# Shaping a minibinder against an N-acetyltransferase

The starting design is an 88-residue minibinder with no well-defined position on its target, an N-acetyltransferase. All structures and effects on binding here are computed, and none is measured.

Target: MNRGARSSSAAVNYKAEFRQALVRRGATIGANATIVCGTTIGQYAFIGAGAVVTRDVPAHALMVGAPAHRTGWMSRAGEKLGLDLVCPRTGERYREAAPGQLVLADMQR

Starting design: DNDDDYISLQMPPAGKGGESLGINARISEIKKEGDKYKYEVNMSIEYKKGGKEILKKTITFDIEAKSEDEAIDRVKEIMEKIKDIFLQ

Structure prediction before any mutation:
């Protein structure tokens, strides 16, 4: 219940106007990360500790820094992908279907 | 690792008339039936006025949707309706 909700390890800043936040399944939010209201954290994204997220985060993105920027990709198994975009734990292969959009490369097998 | 989606809709204490409203929803897939999915929604509502808790309620209900994205959209619509009841 702590990935996009208000908790001691993450803060969502709300303004006088209503803001919506969505944390998709599989996402991980590091300790003391800040997520600006009105953003979506994509599925299986990983937000590094202390990161300040100011924009929507793509699925599988590894985000660090303040303001946060993508420094890599994460598999759905929670492993950081290398340049080959192959999960080191499961062998699942990914591809970048569009700039900043990671998908499983082969859904067969 | 976590199979649920979480949606938060918040208006902090500096909102209209000294009111604050927080609505949080957790969406869990229960089962797939044909081309549709059944989801459990656990929704918590916290309404405060002048710093005092006026309402804190948790409700659980099921919905059917053709996809996770549709389920999320349906829950967002419900949260907006609740917001409109409390805060106009």

Each mutant is compared with the parent, the best design so far. Mutations are always in the binder.

## The first strand and the helix

We begin with Ile7 to Val in the first strand. With the starting pose uncertain, Ile7 has no assignable partner. Applied to this binder, the mutation is predicted to be neutral for binding. Val7 only grazes the target's Ala21 and Leu22, and the parent stays.

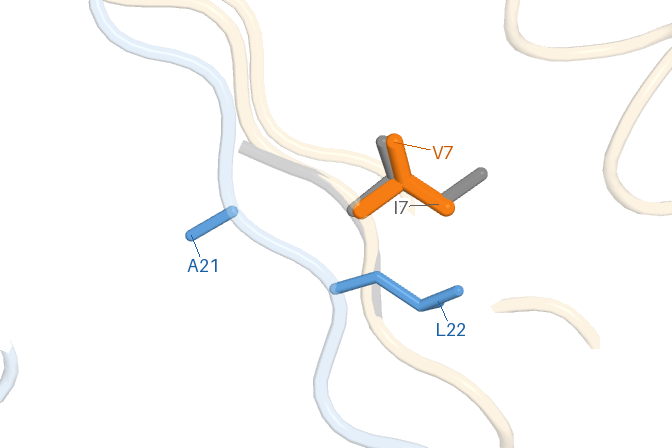
Ile7 to Val near the target's Ala21 and Leu22, with the old binder overlaid on the new pose, the old side chain gray, the new one orange and target residues blue. Throughout, dashed lines are the polar contacts of just the one model drawn; a bond that most other predictions lack is treated as absent in the text.

The next mutant pairs Asn2 to Phe, in the N-terminal loop, with Ile7 to Leu; neither old residue has known contacts. The binder is expected to bind about as before. Phe2 makes a backbone hydrogen bond with the target's Gly26, and Leu7 rests against its Leu22. Neither mutation is kept.

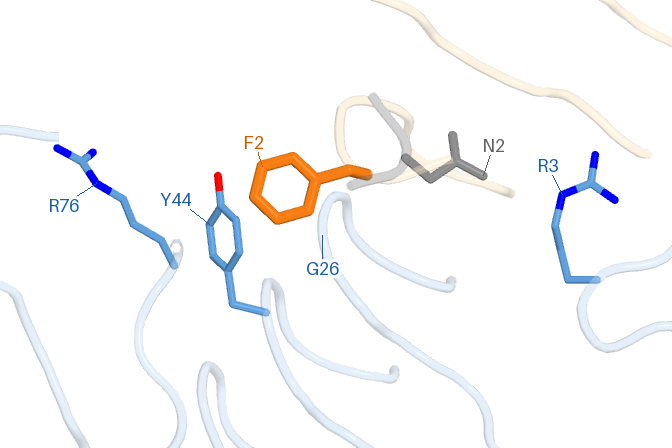
Asn2 to Phe, with the target's Arg3, Gly26, Tyr44 and Arg76.

Asp5 to Ala shortens a first-strand residue whose partners are likewise undefined. Per the model, this probably lowers affinity, and it is dropped. The mutant has no reliable pose either, so contacts cannot explain the loss.

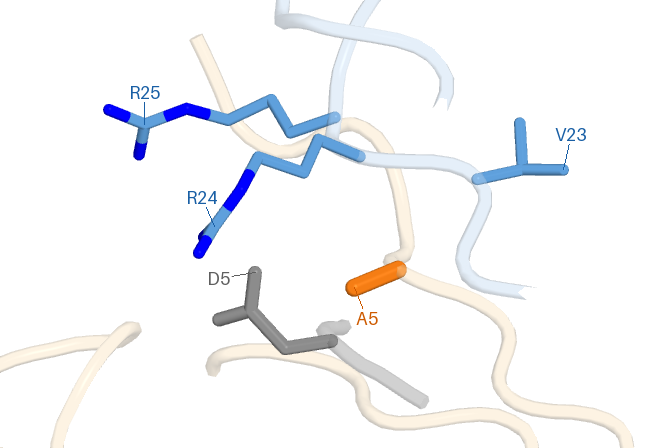
Asp5 to Ala, with the target's Val23, Arg24 and Arg25.

Lys76 to Ser removes a long, positive side chain, as yet without a clear partner, from the helix. The change is predicted to be neutral. Ser76 just brushes the target's Gln20, and lysine stays.

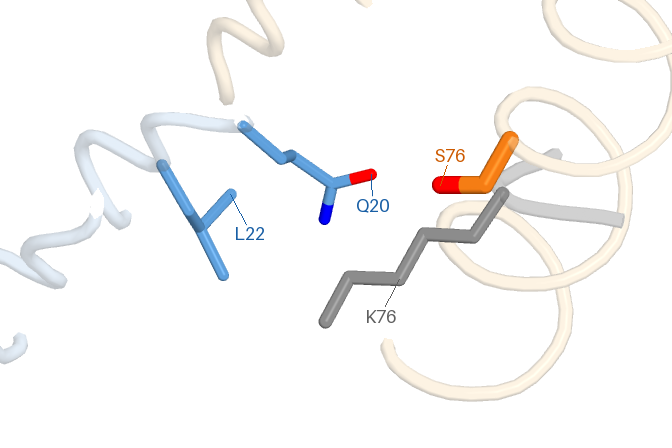
Lys76 to Ser, with the target's Gln20 and Leu22.

## The terminal loops and the strand's beginning

Leu87 to Phe alters the C-terminal loop, where the leucine has no established contact. The binder is now predicted to bind more readily, and this mutant becomes the parent. Phe87 lies against the target's Tyr14 and Phe18. A broad aromatic ring probably covers these rings better than leucine can, helping to settle the pose.

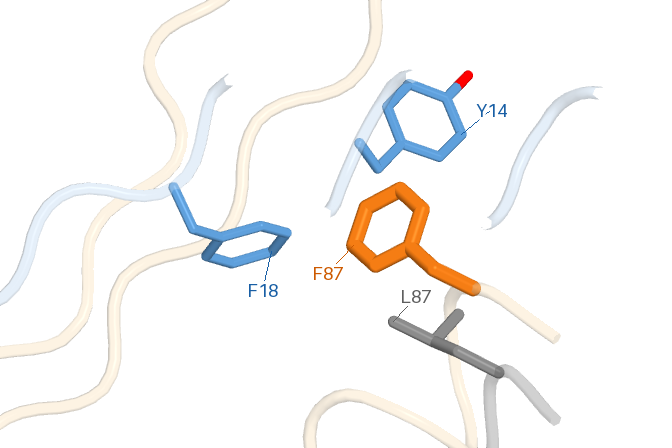
Leu87 to Phe, with the target's Tyr14 and Phe18.

Asp4 to Leu comes together with Phe87 to Tyr. Loop residue Asp4 lightly touches the target's Val23, Arg24 and Arg25, while Phe87 covers its Tyr14 and Phe18. Per the model, the pair probably lowers affinity sharply, and it is discarded. The pose becomes uncertain again. Losing a negative charge near arginines could hurt, as could adding a hydroxyl to the ring; this mutant cannot separate them.

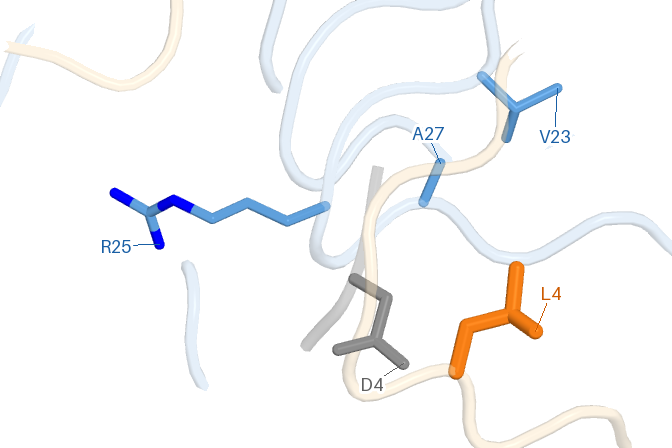
Asp4 to Leu, overlaid on the parent's pose, with the target's Val23, Arg25 and Ala27.

Now take Asp1 to Asn with Asp5 to Met. Asp1 has no lasting contact, whereas Asp5 forms a salt bridge with the target's Arg24 and a hydrogen bond to the backbone of its Arg25. The pair is predicted to be beneficial, and both mutations are carried forward.

Asn1 remains free, and Met5 lies along both arginines. Binder Tyr6 and Met11 gain packing on the target's Val23 and Ala16, and binder Glu29 gains a salt bridge with its Arg25, while binder Ile72 leaves its Arg24. Arginine has a hydrocarbon stem that methionine can cover and the earlier alanine could hardly reach. That may explain the gain, though Asn1 could contribute.

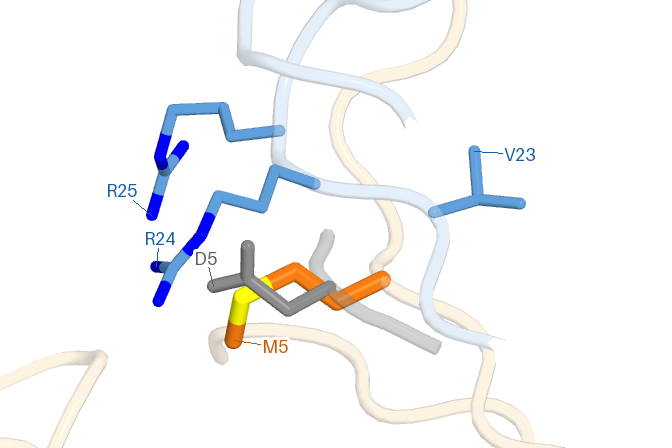
Asp5 to Met, with the target's Val23, Arg24 and Arg25.

Met5 to Glu is combined with Tyr6 to Phe. Met5 covers the target's Arg24 and Arg25, and Tyr6 both packs on its Val23 and pairs with that residue's backbone. The binder is expected to bind far less readily, so the parent stands. No dependable pose remains. Glutamate's charge looks suited to arginines, but it may replace methionine's packing poorly; the lost Tyr6 hydroxyl is also a candidate.

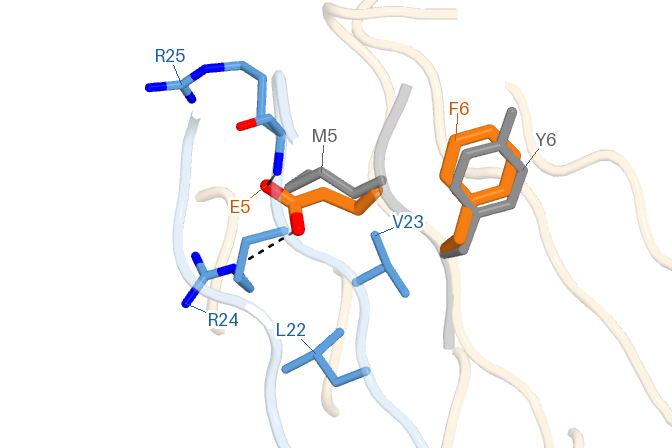
Met5 to Glu and Tyr6 to Phe, with the target's Leu22, Val23, Arg24 and Arg25.

## Along the strands

Glu29 to Leu changes a second-strand residue that forms a salt bridge with the target's Arg25. Per the model, affinity probably does not change. Leu29 finds no stable partner, so the bridge appears dispensable. The parent keeps glutamate.

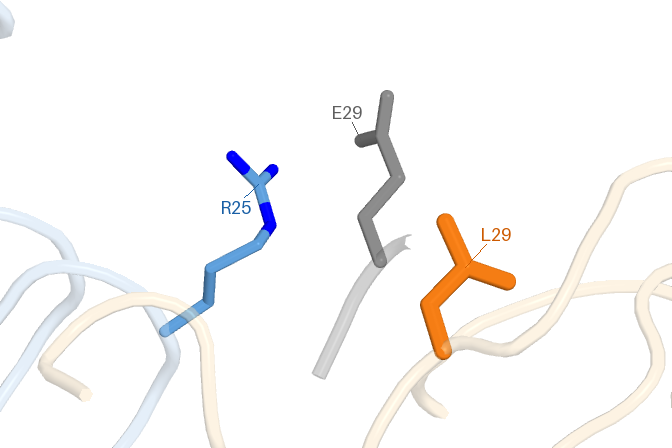
Glu29 to Leu, with the target's Arg25.

Tyr6 to Phe and Phe87 to Tyr now appear together, at residues resting on the target's Val23 and Phe18, respectively. The pair is predicted to be neutral and is not adopted. Both rings keep their packing, and the backbone bond to Val23 survives. Either ring seems acceptable at each site. This shifts suspicion for the earlier large losses toward Met5 to Glu and, less surely because its parent differed, Asp4 to Leu.

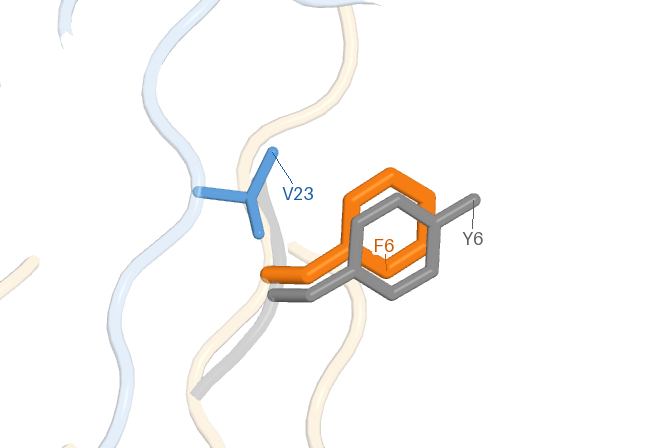
Tyr6 to Phe, with the target's Val23.

Pro12 to Ser changes a first-strand residue that only skims the target's Glu17. The binder is now predicted to bind less readily, and proline stays. Ser12 makes faint contact with the target's Ala16 and Glu17. Binder Asp3 gains packing on the target's Arg25, but binder Leu21 and Phe87 both lose its Phe18. A small, flexible serine may loosen this end of the interface without offering packing in return.

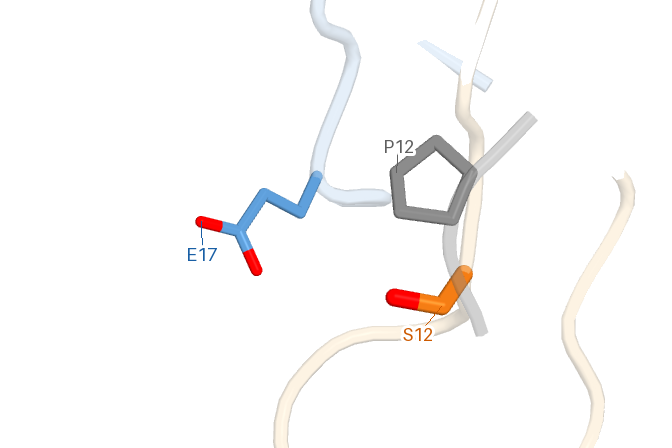
Pro12 to Ser, with the target's Glu17.

## The helix and nearby loops

Asn1 to Asp accompanies Lys76 to Met. Asn1 has no regular partner, and Lys76 leans on the target's Gln20. Per the model, the pair probably lowers affinity, so neither is kept. Asp1 stays free and Met76 still packs on Gln20, while binder Met11 loses the target's Ala16. These contacts offer no clear cause, though both mutations make the binder more negative.

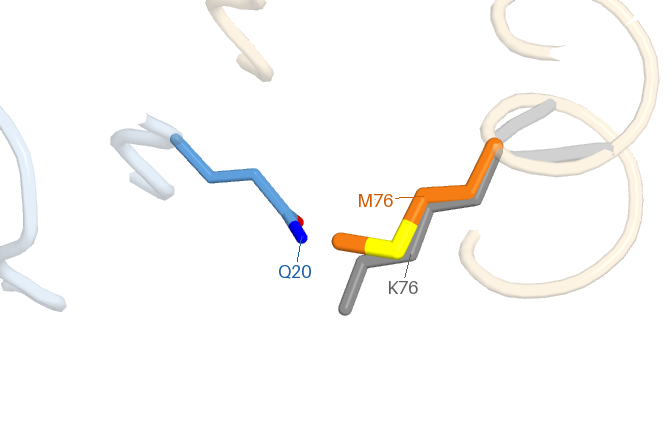
Lys76 to Met beside the target's Gln20, with the old binder overlaid on the new pose.

Ala14 to Tyr enlarges a loop residue that grazes the target's Lys15. The mutation is predicted to be neutral, and the parent stays. The new ring makes no consistent contact. Binder Met11 again loses the target's Ala16, suggesting that this contact matters little.

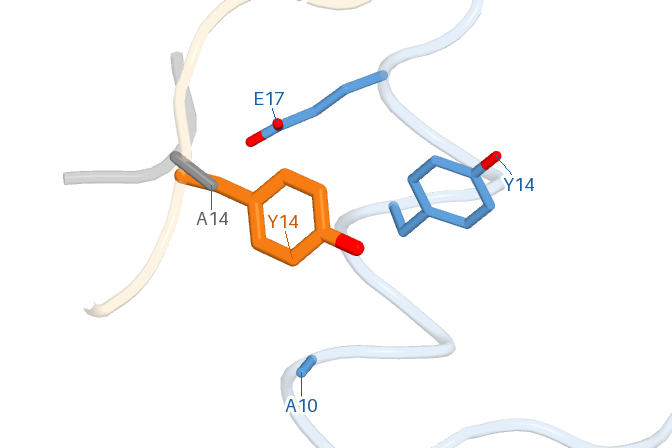
Ala14 to Tyr near the target's Ala10, Tyr14 and Glu17, with the old binder overlaid on the new pose.

Glu68 to Asp shortens a helix residue that both packs on the target's Arg25 and forms a salt bridge with it. The binder is expected to bind more readily, making this the new parent. Asp68 keeps the bridge without the packing, and the contact between binder Met11 and target Ala16 lapses again. The contacts alone do not explain the gain; perhaps a shorter side chain gives up less freedom when it holds the arginine.

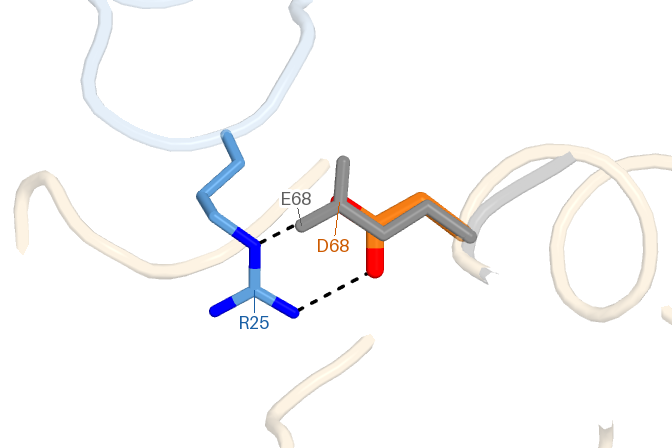
Glu68 to Asp, with the target's Arg25.

Ser8 to Asn is paired with Asp69 to Ser. Ser8, in the first strand, bonds backbone to backbone with the target's Ala21, and helix residue Asp69 forms a salt bridge with its Arg24. Per the model, affinity probably falls steeply, and both mutations are dropped. Asn8 preserves the backbone bond, but Ser69 hardly reaches Arg24. The missing salt bridge is the likelier cause, although a cost from the larger Asn8 cannot be excluded.

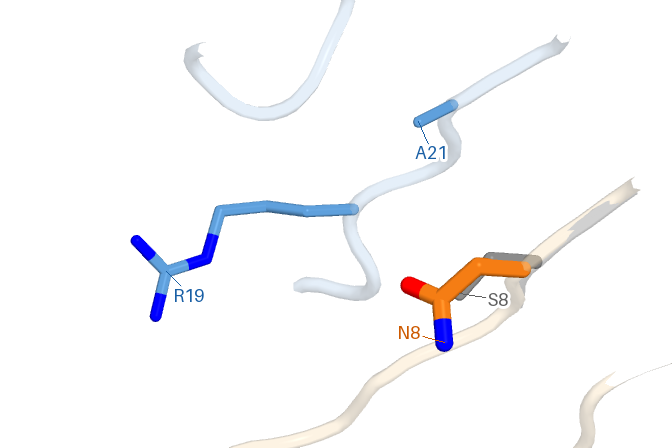
Ser8 to Asn, with the target's Arg19 and Ala21.

Lys76 to Arg keeps the charge of a residue that, in this parent, both packs on the target's Gln20 and hydrogen-bonds to it. The exchange is predicted to be neutral, so lysine remains. Arg76 keeps the hydrogen bond, and binder Leu9 takes up packing on Gln20. Either long hydrogen-bond donor seems to suit the glutamine.

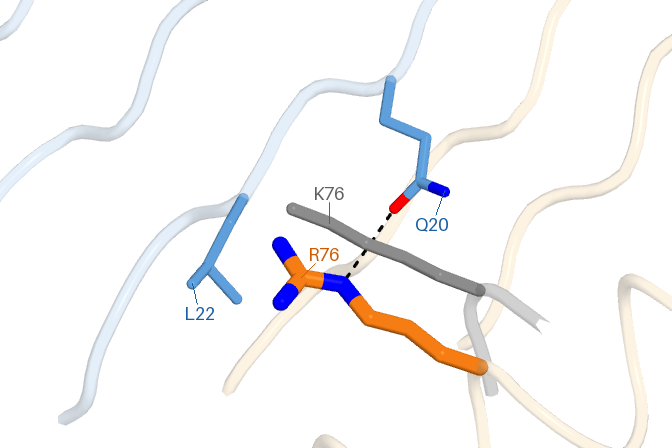
Lys76 to Arg, with the target's Gln20 and Leu22.

## The strand's flanks and the helix face

Asp3 to Asn comes with Pro12 to Met. Loop residue Asp3 brushes the target's Arg25 and Gly26, and Pro12 skims its Glu17. The binder is now predicted to bind more readily, and both mutations enter the parent.

Asn3 touches as lightly as before. Met12, however, forms a backbone hydrogen bond with the target's Glu17 and packs on its Arg19. Unlike proline, methionine has a backbone NH available for strand pairing. Serine has one too, yet fared worse, so a side chain long enough to lie along Arg19 probably matters as well.

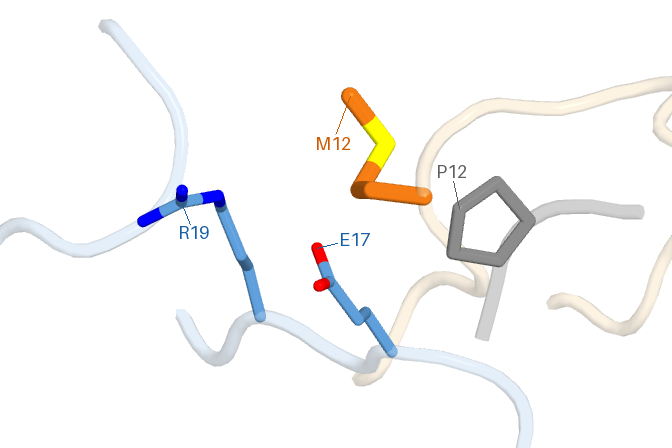
Pro12 to Met, with the target's Glu17 and Arg19.

Asn3 to Tyr is combined with Ile72 to Glu. Asn3 sits loosely by the target's Arg25 and Gly26, while helix residue Ile72 packs on its Leu22. Per the model, the pair probably lowers affinity greatly, and it is set aside. The mutant has no well-defined pose. Placing a charge against leucine is a plausible cause, but the bulky Tyr3 may also interfere.

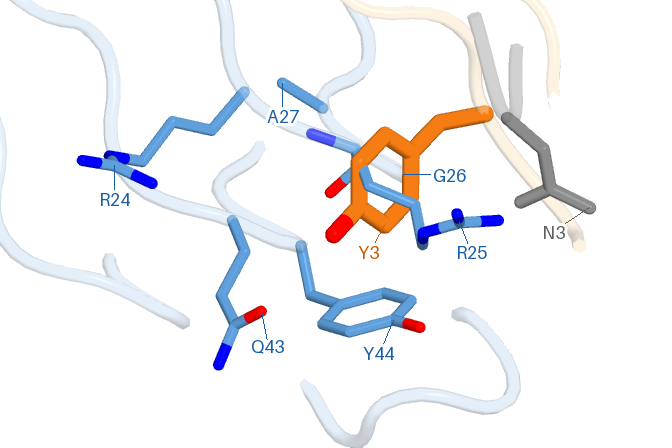
Asn3 to Tyr, overlaid on the parent's pose, with the target's Arg24 to Ala27, Gln43 and Tyr44.

Asn3 to Asp restores the original charge beside the target's Arg25 and Gly26, which Asn3 only grazes. Applied alone, it is predicted to be neutral, and the parent keeps asparagine. Asp3 packs on Arg25 without evident benefit. Since reversing this mutation costs little, Met12 appears responsible for the earlier paired gain.

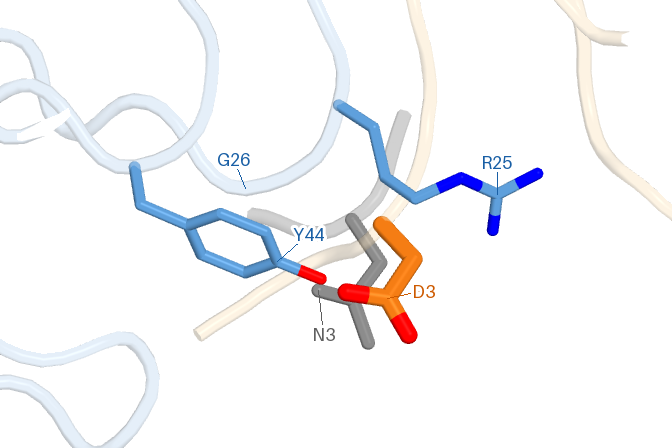
Asn3 to Asp, with the target's Arg25, Gly26 and Tyr44.

## The whole interface

The best design carries Asp1 to Asn, Asp3 to Asn, Asp5 to Met, Pro12 to Met, Glu68 to Asp and Leu87 to Phe. It has a confidently modelled interface and is predicted to bind far better than the start.

Final design: NNNDMYISLQMMPAGKGGESLGINARISEIKKEGDKYKYEVNMSIEYKKGGKEILKKTITFDIEAKSDDEAIDRVKEIMEKIKDIFFQ

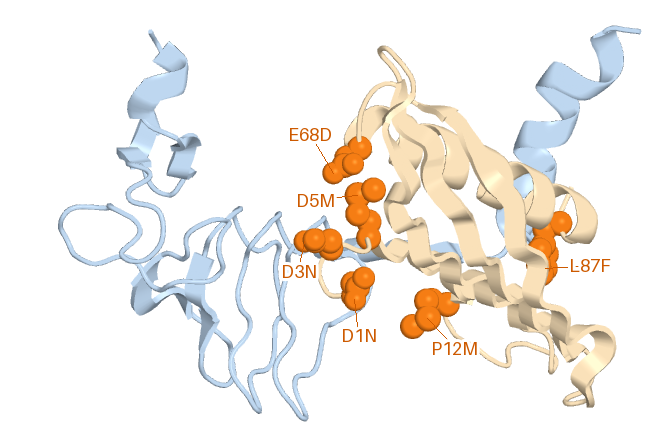
The final complex, with the target pale blue, the binder pale orange and side chains that differ from the start as orange spheres.

The predictions favor a binder strand paired with the target's strand from Glu17 to Val23. Binder Tyr6, Ser8, Gln10 and Met12 bond to the backbones of target Val23, Ala21, Arg19 and Glu17, respectively, and binder Asn2 continues the pattern at Gly26.

Around this pairing, they favor nonpolar cover. Methionine at binder positions 5 and 12 lies along target arginines, and Ile72 covers the target's Leu22. An aromatic ring at 87 joins binder Leu9, Met11, Leu21 and Lys83 around the target's Phe18. Phenylalanine or tyrosine seems to serve at 6 and 87, and lysine or arginine at 76.

Negative charge is favored on the helix, with Asp68 meeting the target's Arg25 and Asp69 its Arg24, whereas the bridge from Glu29 appears optional. The predictions argue against alanine at 5 and serine at 12. With less certainty, because these changes came in pairs, they also advise against glutamate at 5 or 72 and against giving up the aspartate at 4 or 69.